The starting design was a nanobody (VHH) directed at CadC, the putative ferredoxin component of the Rieske non-heme iron oxygenase CadABCD from Sphingomonadaceae. Every structure and binding effect described here was computed, and none was measured.

Target sequence: MSISADDAASWHPITRSELIPEGEIFAATFGDREIAVYNVSGTFYATSNICTHAFALLSDGWLEDCVVECPLHNARFDVRDGAALASPAEGSLQCYPVRVADGVVEVSF

Starting design: EVQLLESGGGLVQAGDSLRLSCAASGRTSNIRSMGWFRQAPGKEREFVAAIFISSGITYYADSVKGRFTISRDNAKNTVYLQMNSLKPEDTAIYYCAAPAVVRDRASRRPIYLEYWGQGTQVTVSS

Structure prediction before any mutation:
């Protein structure tokens, strides 16, 4: 089934791209959404900021390459697709499309 | 150091309500969220509800959605868990928890801290 173009057109500004340095995680809140934005070698990705195992913020964790480590336990995720990497338990992070428009990082949801 | 003090547990009948409190004291500035876990006899500890301090956003386990409400007193470092329509399967020890993160200023590496209360028993008789 094709993705609706109307749904993809809802772009929300996060912050200026230079305010998320390489290797850093930026936390943003939109209504009831906690979103983490990652700068992986100049490419931006976005996922849910919530690690449900420990009800902690991924933005408080550690980003190394494309892998974010959740505080308080060994859960690790690939920020590019949300895939869980370090646990036999099933799960993945909600991901959001990201773009940079006029120097502003935006996410779609 | 952070201390978490739970209160409000007890014995109730199915269908009743209870309100749990968790007061945080000490060096609370590094706490990002507060919430509740529970552990029933013979079962693993499971997540119940959380509230994020800065945003006020709340999260709930599927098993309690629509029945439990977590809230925070704006003037205090206290969170509450309002538990309505209680069922026998809600019987457990309820633990308050507060993860916190401190970053080394030089290396920027996080130091993960985990604070837990002693727990308060909730028993729901059929």
């Amino acid at each position: 089934m094709s993705i609706s173009a109307d749904d993809a057109a809802s772009w929300h500004p996060i912050t200026r791209s230079e305010l998320i340095p390489e290797g850093e995680i930026f936390a943003a809140t939109f209504g009831d959404r906690e979103i983490a934005v990652y700068n992986v070698s100049g490419t931006f990705y976005a996922t849910s900021n919530i690690c449900t195992h420990a009800f902690a913020l991924l933005s408080d964790g550690w980003l190394e390459d494309c892998v974010v480590e959740c505080p308080l336990h060994n859960a690790r995720f690939d920020v590019r697709d949300g895939a869980a990497l370090a646990s036999p338990a099933e799960g993945s992070l909600q991901c959001y499309p990201v773009r940079v428009a006029d120097g502003v990082v935006e996410v779609s949801f | 150091e952070v201390q978490l003090l739970e209160s409000g547990g007890g014995l109730v009948q199915a269908g009743d309500s209870l309100r749990l409190s968790c007061a945080a004291s000490g060096r609370t500035s590094n706490i990002r969220s507060m919430g509740w876990f529970r552990q029933a006899p013979g079962k693993e500890r499971e997540f119940v509800a959380a509230i994020f301090i800065s945003s006020g956003i709340t999260y709930y386990a599927d098993s309690v959605k629509g029945r439990f409400t977590i809230s925070r007193d704006n003037a205090k470092n206290t969170v509450y868990l309002q538990m309505n329509s209680l069922k026998p399967e809600d019987t457990a020890i309820y633990y308050c928890a507060a993860p916190a993160v401190v970053r080394d200023r030089a290396s920027r590496r996080p130091i993960y801290l985990e604070y837990w209360g002693q727990g308060t028993q909730v028993t729901v008789s059929s």

Numbering runs sequentially along each chain rather than by an antibody scheme, and residues belong to the binder unless labelled as the target's. The nanobody surrounded target F55 with S33, F37, F47, A50, F52, A97 and P99. In CDR1, R32 formed a salt bridge with target D60. CDR2 reached the target's strand and loop around T29 to E34, while CDR3 lay across target G61, W62, P71 and L72.

The first variant was I57→N + P99→L. In CDR2, I57 had rested against target D32, R33 and E34, and in CDR3, P99 against target F55 and L72. Our model suggested that the pair enhanced recognition of the target, and this variant became the running best. N57 hydrogen-bonded to target E34 and the backbone of target G31, L99 added target A56, and R109 gained a salt bridge with target E64. An amide plausibly suited the polar patch and leucine the nonpolar one, although their contributions could not be separated.

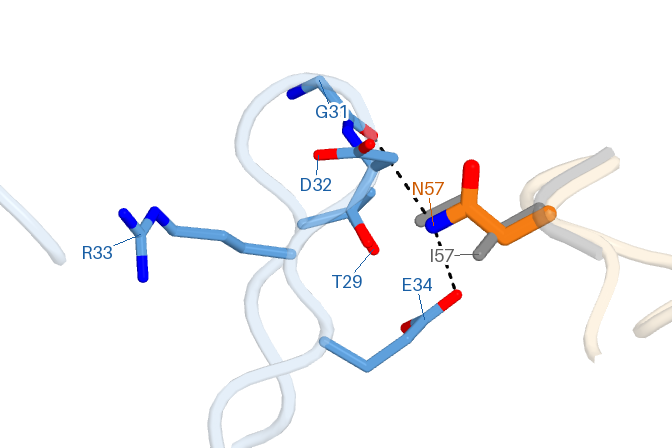
I57→N beside target G31, D32 and E34, with the old side chain gray, the new one orange and target residues blue. The close-ups each come from a single predicted structure, whose polar contacts are dashed; the text counts only contacts that most of the models share.

S33→L altered a CDR1 serine that lay against target F55 and hydrogen-bonded to its backbone. Carrying this replacement, the modelled complex appeared far less stable than the running best. No reliable binding arrangement emerged. Leucine lacks the hydroxyl and is much bulkier, so it probably both removed a hydrogen bond and crowded the target's ring.

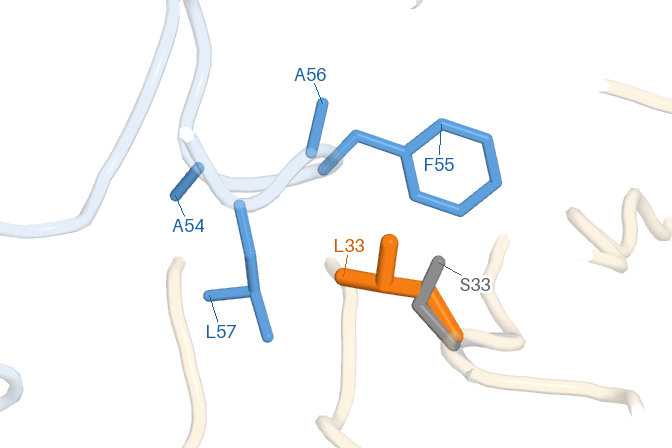
S33→L, laid onto the earlier design's pose, near target F55, A56 and L57.

In R32→K + N57→S + Y112→E, R32 had paired with target D60 and N57 had bonded to target G31 and E34. Y112 had covered target A56, D60, P71 and L72, with hydrogen bonds to target D60 and the backbone of target L57. Versus the running best, the variant was predicted to bind far worse. It could not be placed on the target with confidence. Exchanging an aromatic ring for a carboxylate near target D60 was a plausible cause, but was not tested alone.

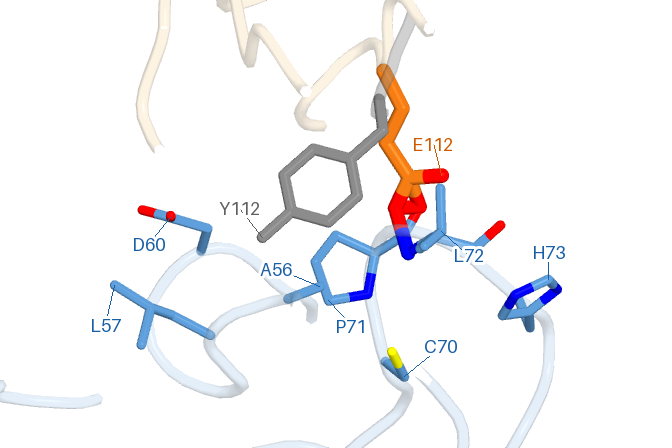
Y112→E near target L57, D60, P71 and L72.

F52→Y added a hydroxyl to a CDR2 ring that contacted target I50, F55, A56 and L57. With the binder so modified, its predicted affinity held steady, and the running best was retained. Y52 kept all these partners except target A56, suggesting that the hydroxyl was accommodated without contributing much.

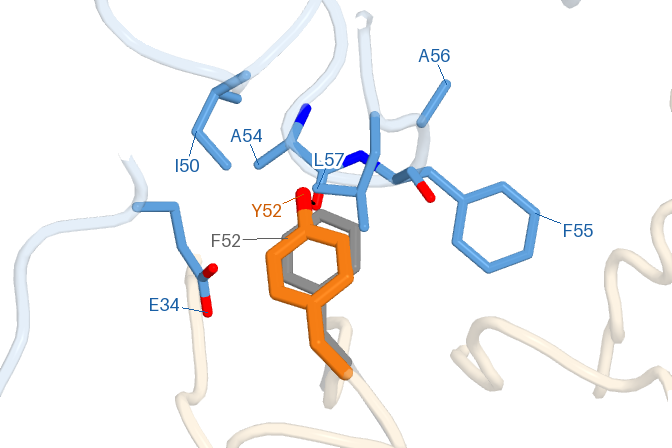
F52→Y near target I50, F55, A56 and L57.

L99→N + R108→L + R109→K changed three CDR3 residues. L99 had contacted target F55, A56 and L72, R108 had grazed target W62, and R109 had lain on that tryptophan while pairing with target E64. The model suggested that these replacements hindered recognition. N99 retained only target F55, and neither L108 nor K109 held a lasting contact. Reduced nonpolar packing and the missing salt bridge could each have contributed.

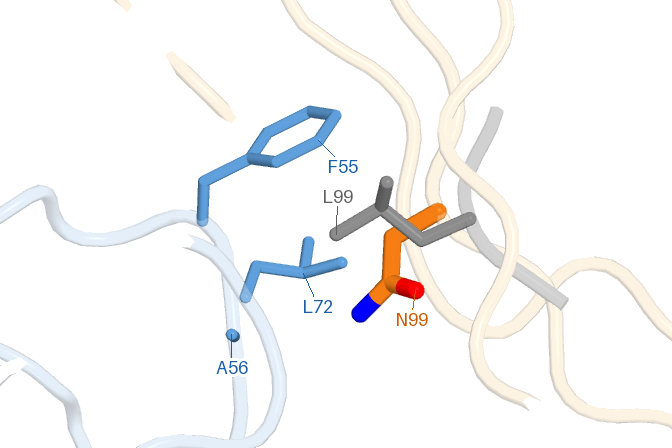
L99→N near target F55, A56 and L72.

S33→G + M34→F + F52→A involved three neighbors of target F55: S33 bonded to its backbone, M34 only brushed it, and F52 covered it along with target I50, A56 and L57. The computed complex appeared far less stable than the running best. No dependable pose was found. Removing both the serine hydroxyl and the ring at 52 probably left target F55 poorly held, and the bulkier F34 may also have disturbed the binder's fold.

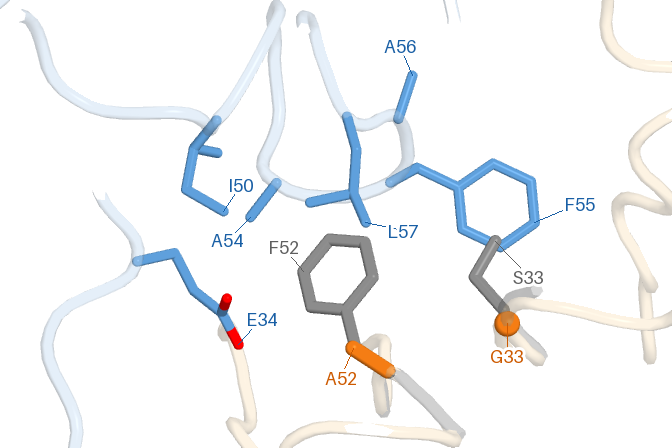
F52→A and S33→G, laid onto the earlier design's pose, near target I50, F55 and L57.

M34→I + F52→T + L99→F again changed the surroundings of target F55, which M34 touched lightly and both F52 and L99 packed against. The variant was predicted to bind about as well as the running best and was not adopted. I34 made no persistent contact, F99 touched only target F55, and T52 traded nonpolar packing for a hydrogen bond to target E34. That bond, with new ones from R103 to the backbone of target D60 and G61, may have offset the losses.

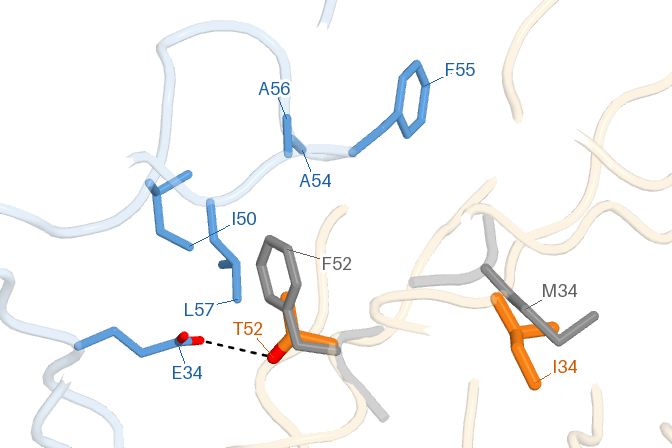
F52→T and M34→I near target E34, I50 and F55.

R32→K, now made alone, replaced the arginine that packed against target D60 and formed a salt bridge with it. Predicted affinity rose, and the variant became the running best. K32 still touched target D60, though without the salt bridge in this model, while R103 gained hydrogen bonds to the backbone of target S59, D60 and G61. The slimmer cation may have let CDR3 settle differently, but the contacts at 32 did not themselves explain the gain.

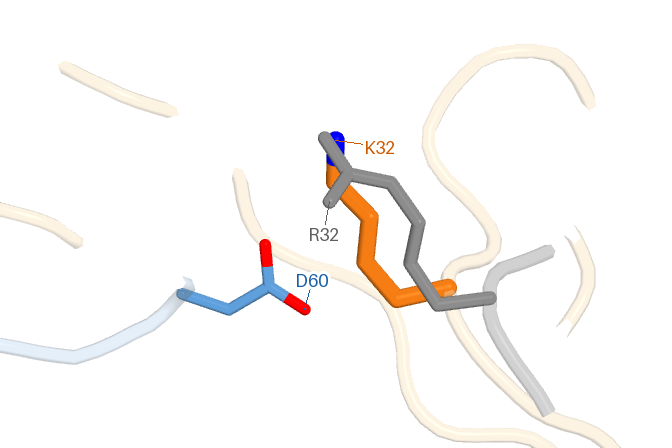
R32→K beside target D60.

V102→R + S107→T concerned two CDR3 residues, of which V102 had no lasting target contact and S107 just reached target W62. According to the model, recognition was essentially unaffected, and the running best stood. R102 remained unengaged and T107 only skimmed the tryptophan, as might be expected of positions at the margin of the interface.

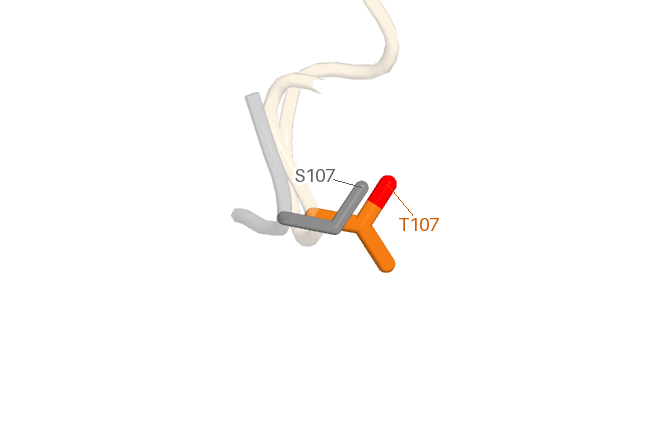
S107→T, with no target residue close enough to be drawn.

In N57→T + L99→Y, N57 had hydrogen-bonded to target G31 and E34, and L99 had rested on target F55 and A56. Carrying both replacements, the modelled complex appeared far less stable than the running best. T57 kept the bond to target E34 but not to target G31. Y99 added target L72 and a hydrogen bond to target D60, yet R109 lost target W62 and E64. The tyrosine may have gained its contacts by displacing the rest of CDR3.

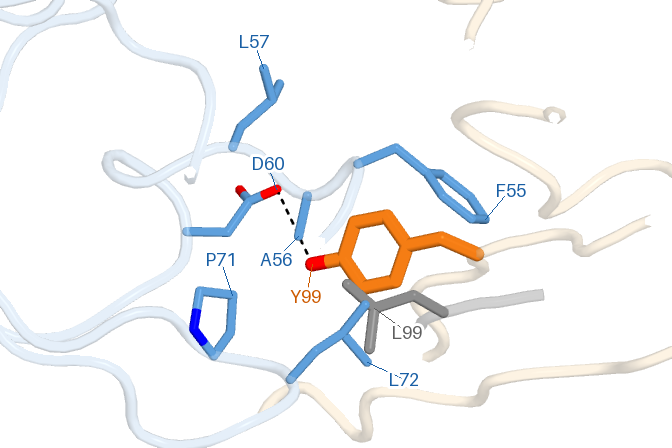
L99→Y near target F55, A56, D60 and L72.

F52→I + Y112→W exchanged two aromatic residues. F52 had covered target I50, F55, A56 and L57, while Y112 now lay on target G61 and P71 and bonded to target E69. Versus the running best, predicted binding was about equal, so neither replacement was kept. I52 reached only target L57, whereas W112 spread over target G61, C70 and P71 and K32 regained its salt bridge. Gains and losses may have cancelled.

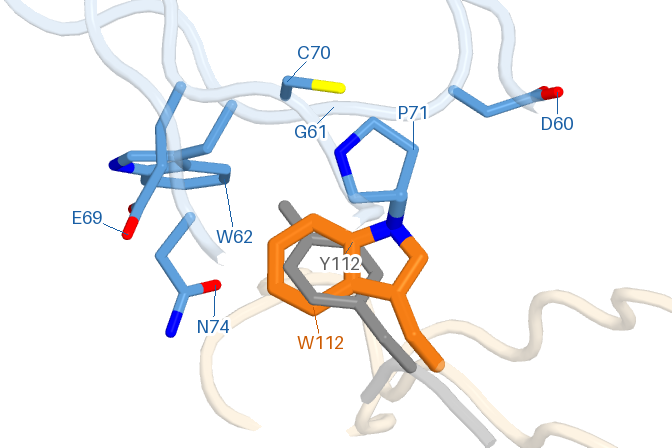
Y112→W near target G61, E69, C70 and P71.

I31→V + R108→G + Y112→P shortened three side chains. I31 had no regular partner, R108 grazed target W62, and Y112 contacted target G61, E69 and P71. Computed affinity rose, and all three were carried into the new running best. V31 stayed clear of the target, G108 remained marginal and P112 touched only target P71, but K32 recovered its salt bridge and V101 met target D60. Glycine and proline may have reshaped CDR3 favorably, although no single replacement could be credited.

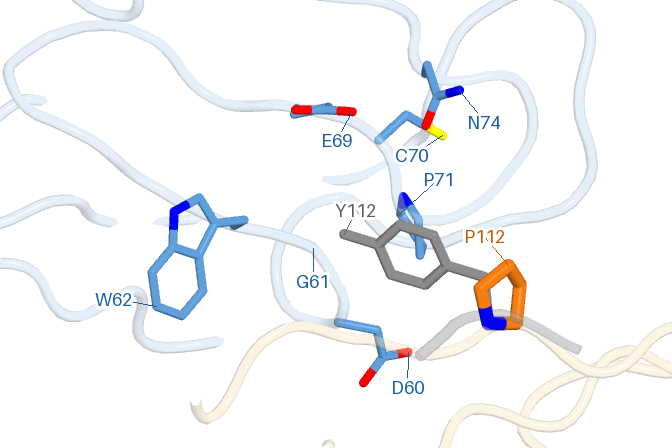
Y112→P near target G61, E69 and P71.

N57→V + P112→E replaced the amide bonded to target G31 and E34 and the proline resting on target P71. Our model suggested that the pair hindered recognition. V57 still lay against target D32 and E34 but made neither hydrogen bond, and E112 touched target P71 and L72. The lost bonds and a charge placed against nonpolar residues were both plausible costs.

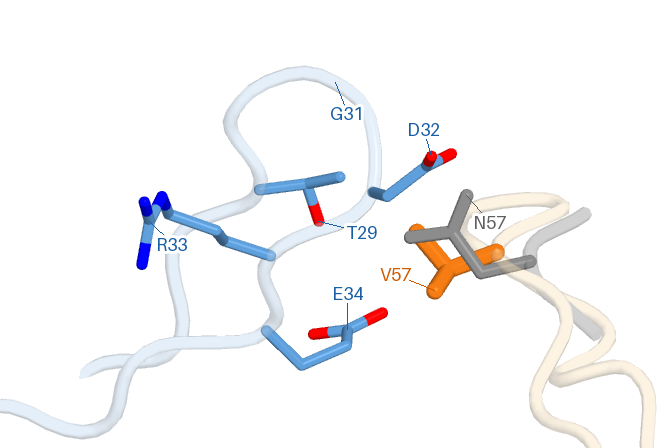
N57→V near target G31, D32 and E34.

In S33→T + L99→Y + G108→Q, S33 had bonded to the backbone of target F55, L99 had contacted target F55, A56 and L72, and G108 had lain lightly against target W62. The predicted complex appeared far less stable than the running best. T33 preserved the hydrogen bond, Q108 was unengaged, and Y99 made extensive contacts, again bonding to target D60. However, A50 and F52 both lost target F55, suggesting that added bulk had unseated that ring.

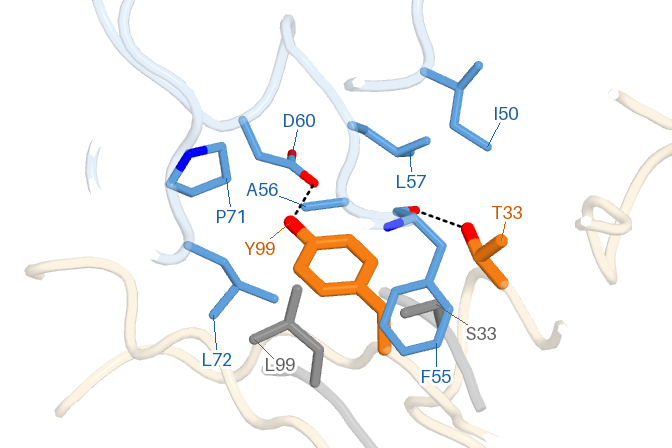
L99→Y and S33→T near target F55, A56, D60 and L72.

S29→L + N57→S + G108→R combined changes at S29, which had no stable contact, N57, bonded to target G31 and E34, and G108, at the edge of target W62. The variant was expected to bind about as well as the running best, which remained in place. L29 stayed off the target, S57 kept the hydrogen bond to target E34, and R108 packed against target W62. A small polar residue thus seemed adequate at 57, at least in this combination.

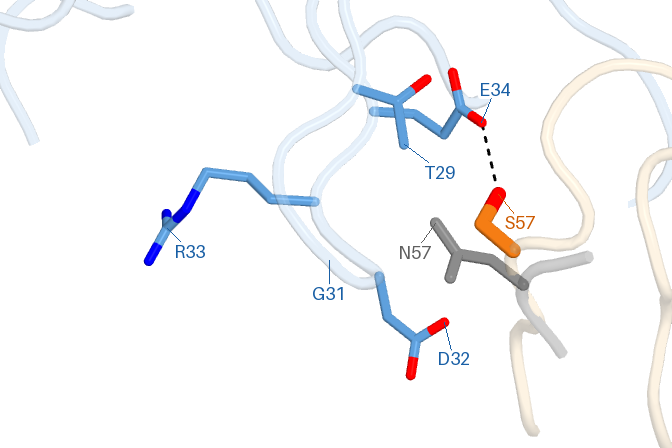
N57→S near target G31, D32 and E34.

F52→V + P110→G removed the ring covering target I50, F55, A56 and L57 and the proline lying on target G61, W62 and P71. Predicted affinity fell. V52 reached only target L57, G110 scarcely touched target D60, and R109 lost its salt bridge. Since threonine and isoleucine had been tolerated at 52 in other combinations, the loss of the proline's packing and rigidity was a likely contributor.

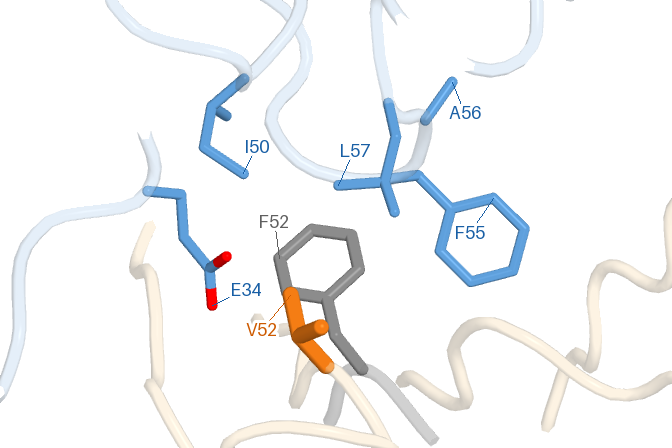
F52→V near target I50, F55, A56 and L57.

L113→N changed a CDR3 residue with no sustained target contact. The model indicated no real effect on recognition, and the replacement was not carried forward. N113 likewise had no target partner, which probably explained the indifference to its polarity.

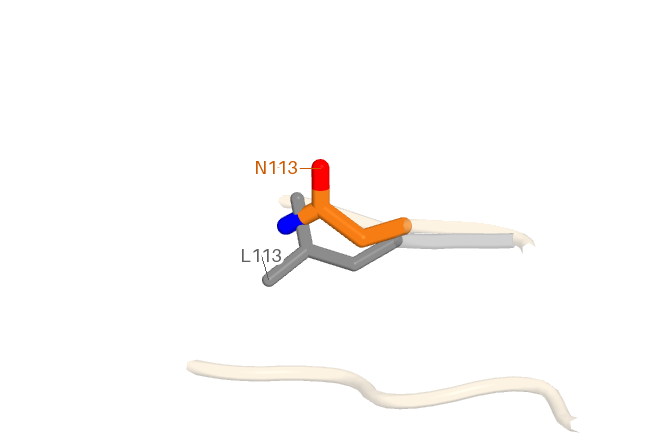
L113→N, with no target residue near enough to be shown.

In K32→E + V101→I + R109→K, K32 had paired with target D60, V101 had contacted target D60 and P71, and R109 had lain on target W62 while pairing with target E64. The modelled complex appeared less stable than the running best. I101 kept both contacts, but E32 placed a negative charge beside target D60, and K109 retained only target W62. Charge repulsion and the loss of both salt bridges offered the likeliest explanation.

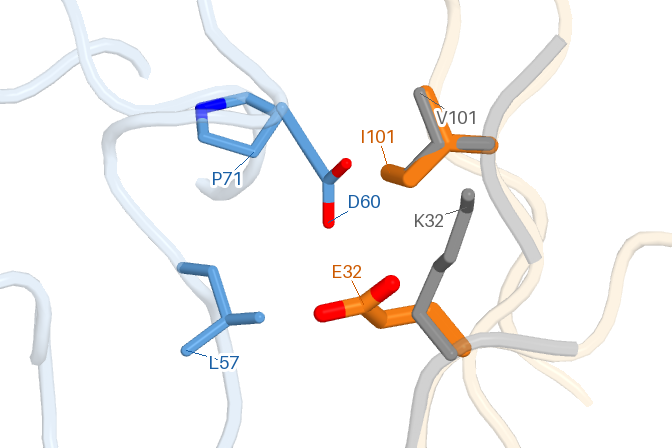
V101→I and K32→E near target L57, D60 and P71.

The best design overall carried I31→V + R32→K + I57→N + P99→L + R108→G + Y112→P. It was predicted to bind far better than the starting design, with moderate confidence in the modelled interface.

Final design: EVQLLESGGGLVQAGDSLRLSCAASGRTSNVKSMGWFRQAPGKEREFVAAIFISSGNTYYADSVKGRFTISRDNAKNTVYLQMNSLKPEDTAIYYCAALAVVRDRASGRPIPLEYWGQGTQVTVSS

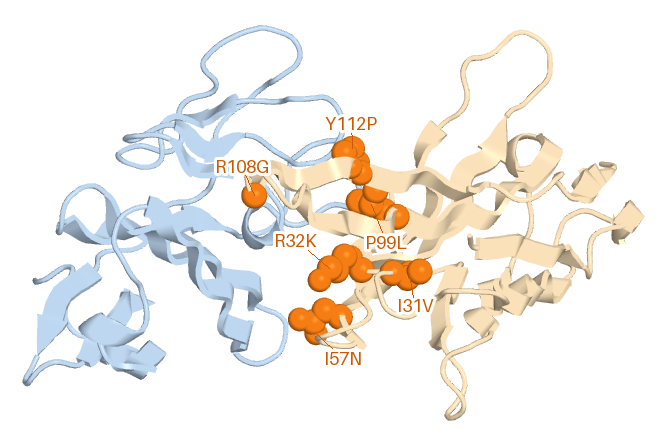
The whole final complex, with the target pale blue, the binder pale orange and side chains that differ from the start as orange spheres.

The predictions favored a binder that enclosed target F55 without crowding it, using S33, F37, A50, F52, A97 and L99. Serine was preferred at 33, where every variant with another residue fared far worse, although only leucine was tested alone. Leucine suited 99 and phenylalanine was tolerated in combination, whereas asparagine and especially tyrosine accompanied predicted losses. Position 52 was more permissive, accepting tyrosine and, alongside other changes, threonine or isoleucine.

Around this center, the models favored complementing the target's acids: lysine at 32 for target D60, a hydrogen-bonding residue such as asparagine at 57 for target E34, and arginine at 109 for target W62 and E64. Prolines at 110 and 112 suited the surface around target P71, while positions 29, 102, 107, 108 and 113 appeared to allow variation. On the evidence of combined replacements, the predictions argued against glutamate at 32 or 112, lysine at 109 and glycine at 110, and against bulk that gained local contacts while displacing neighboring ones.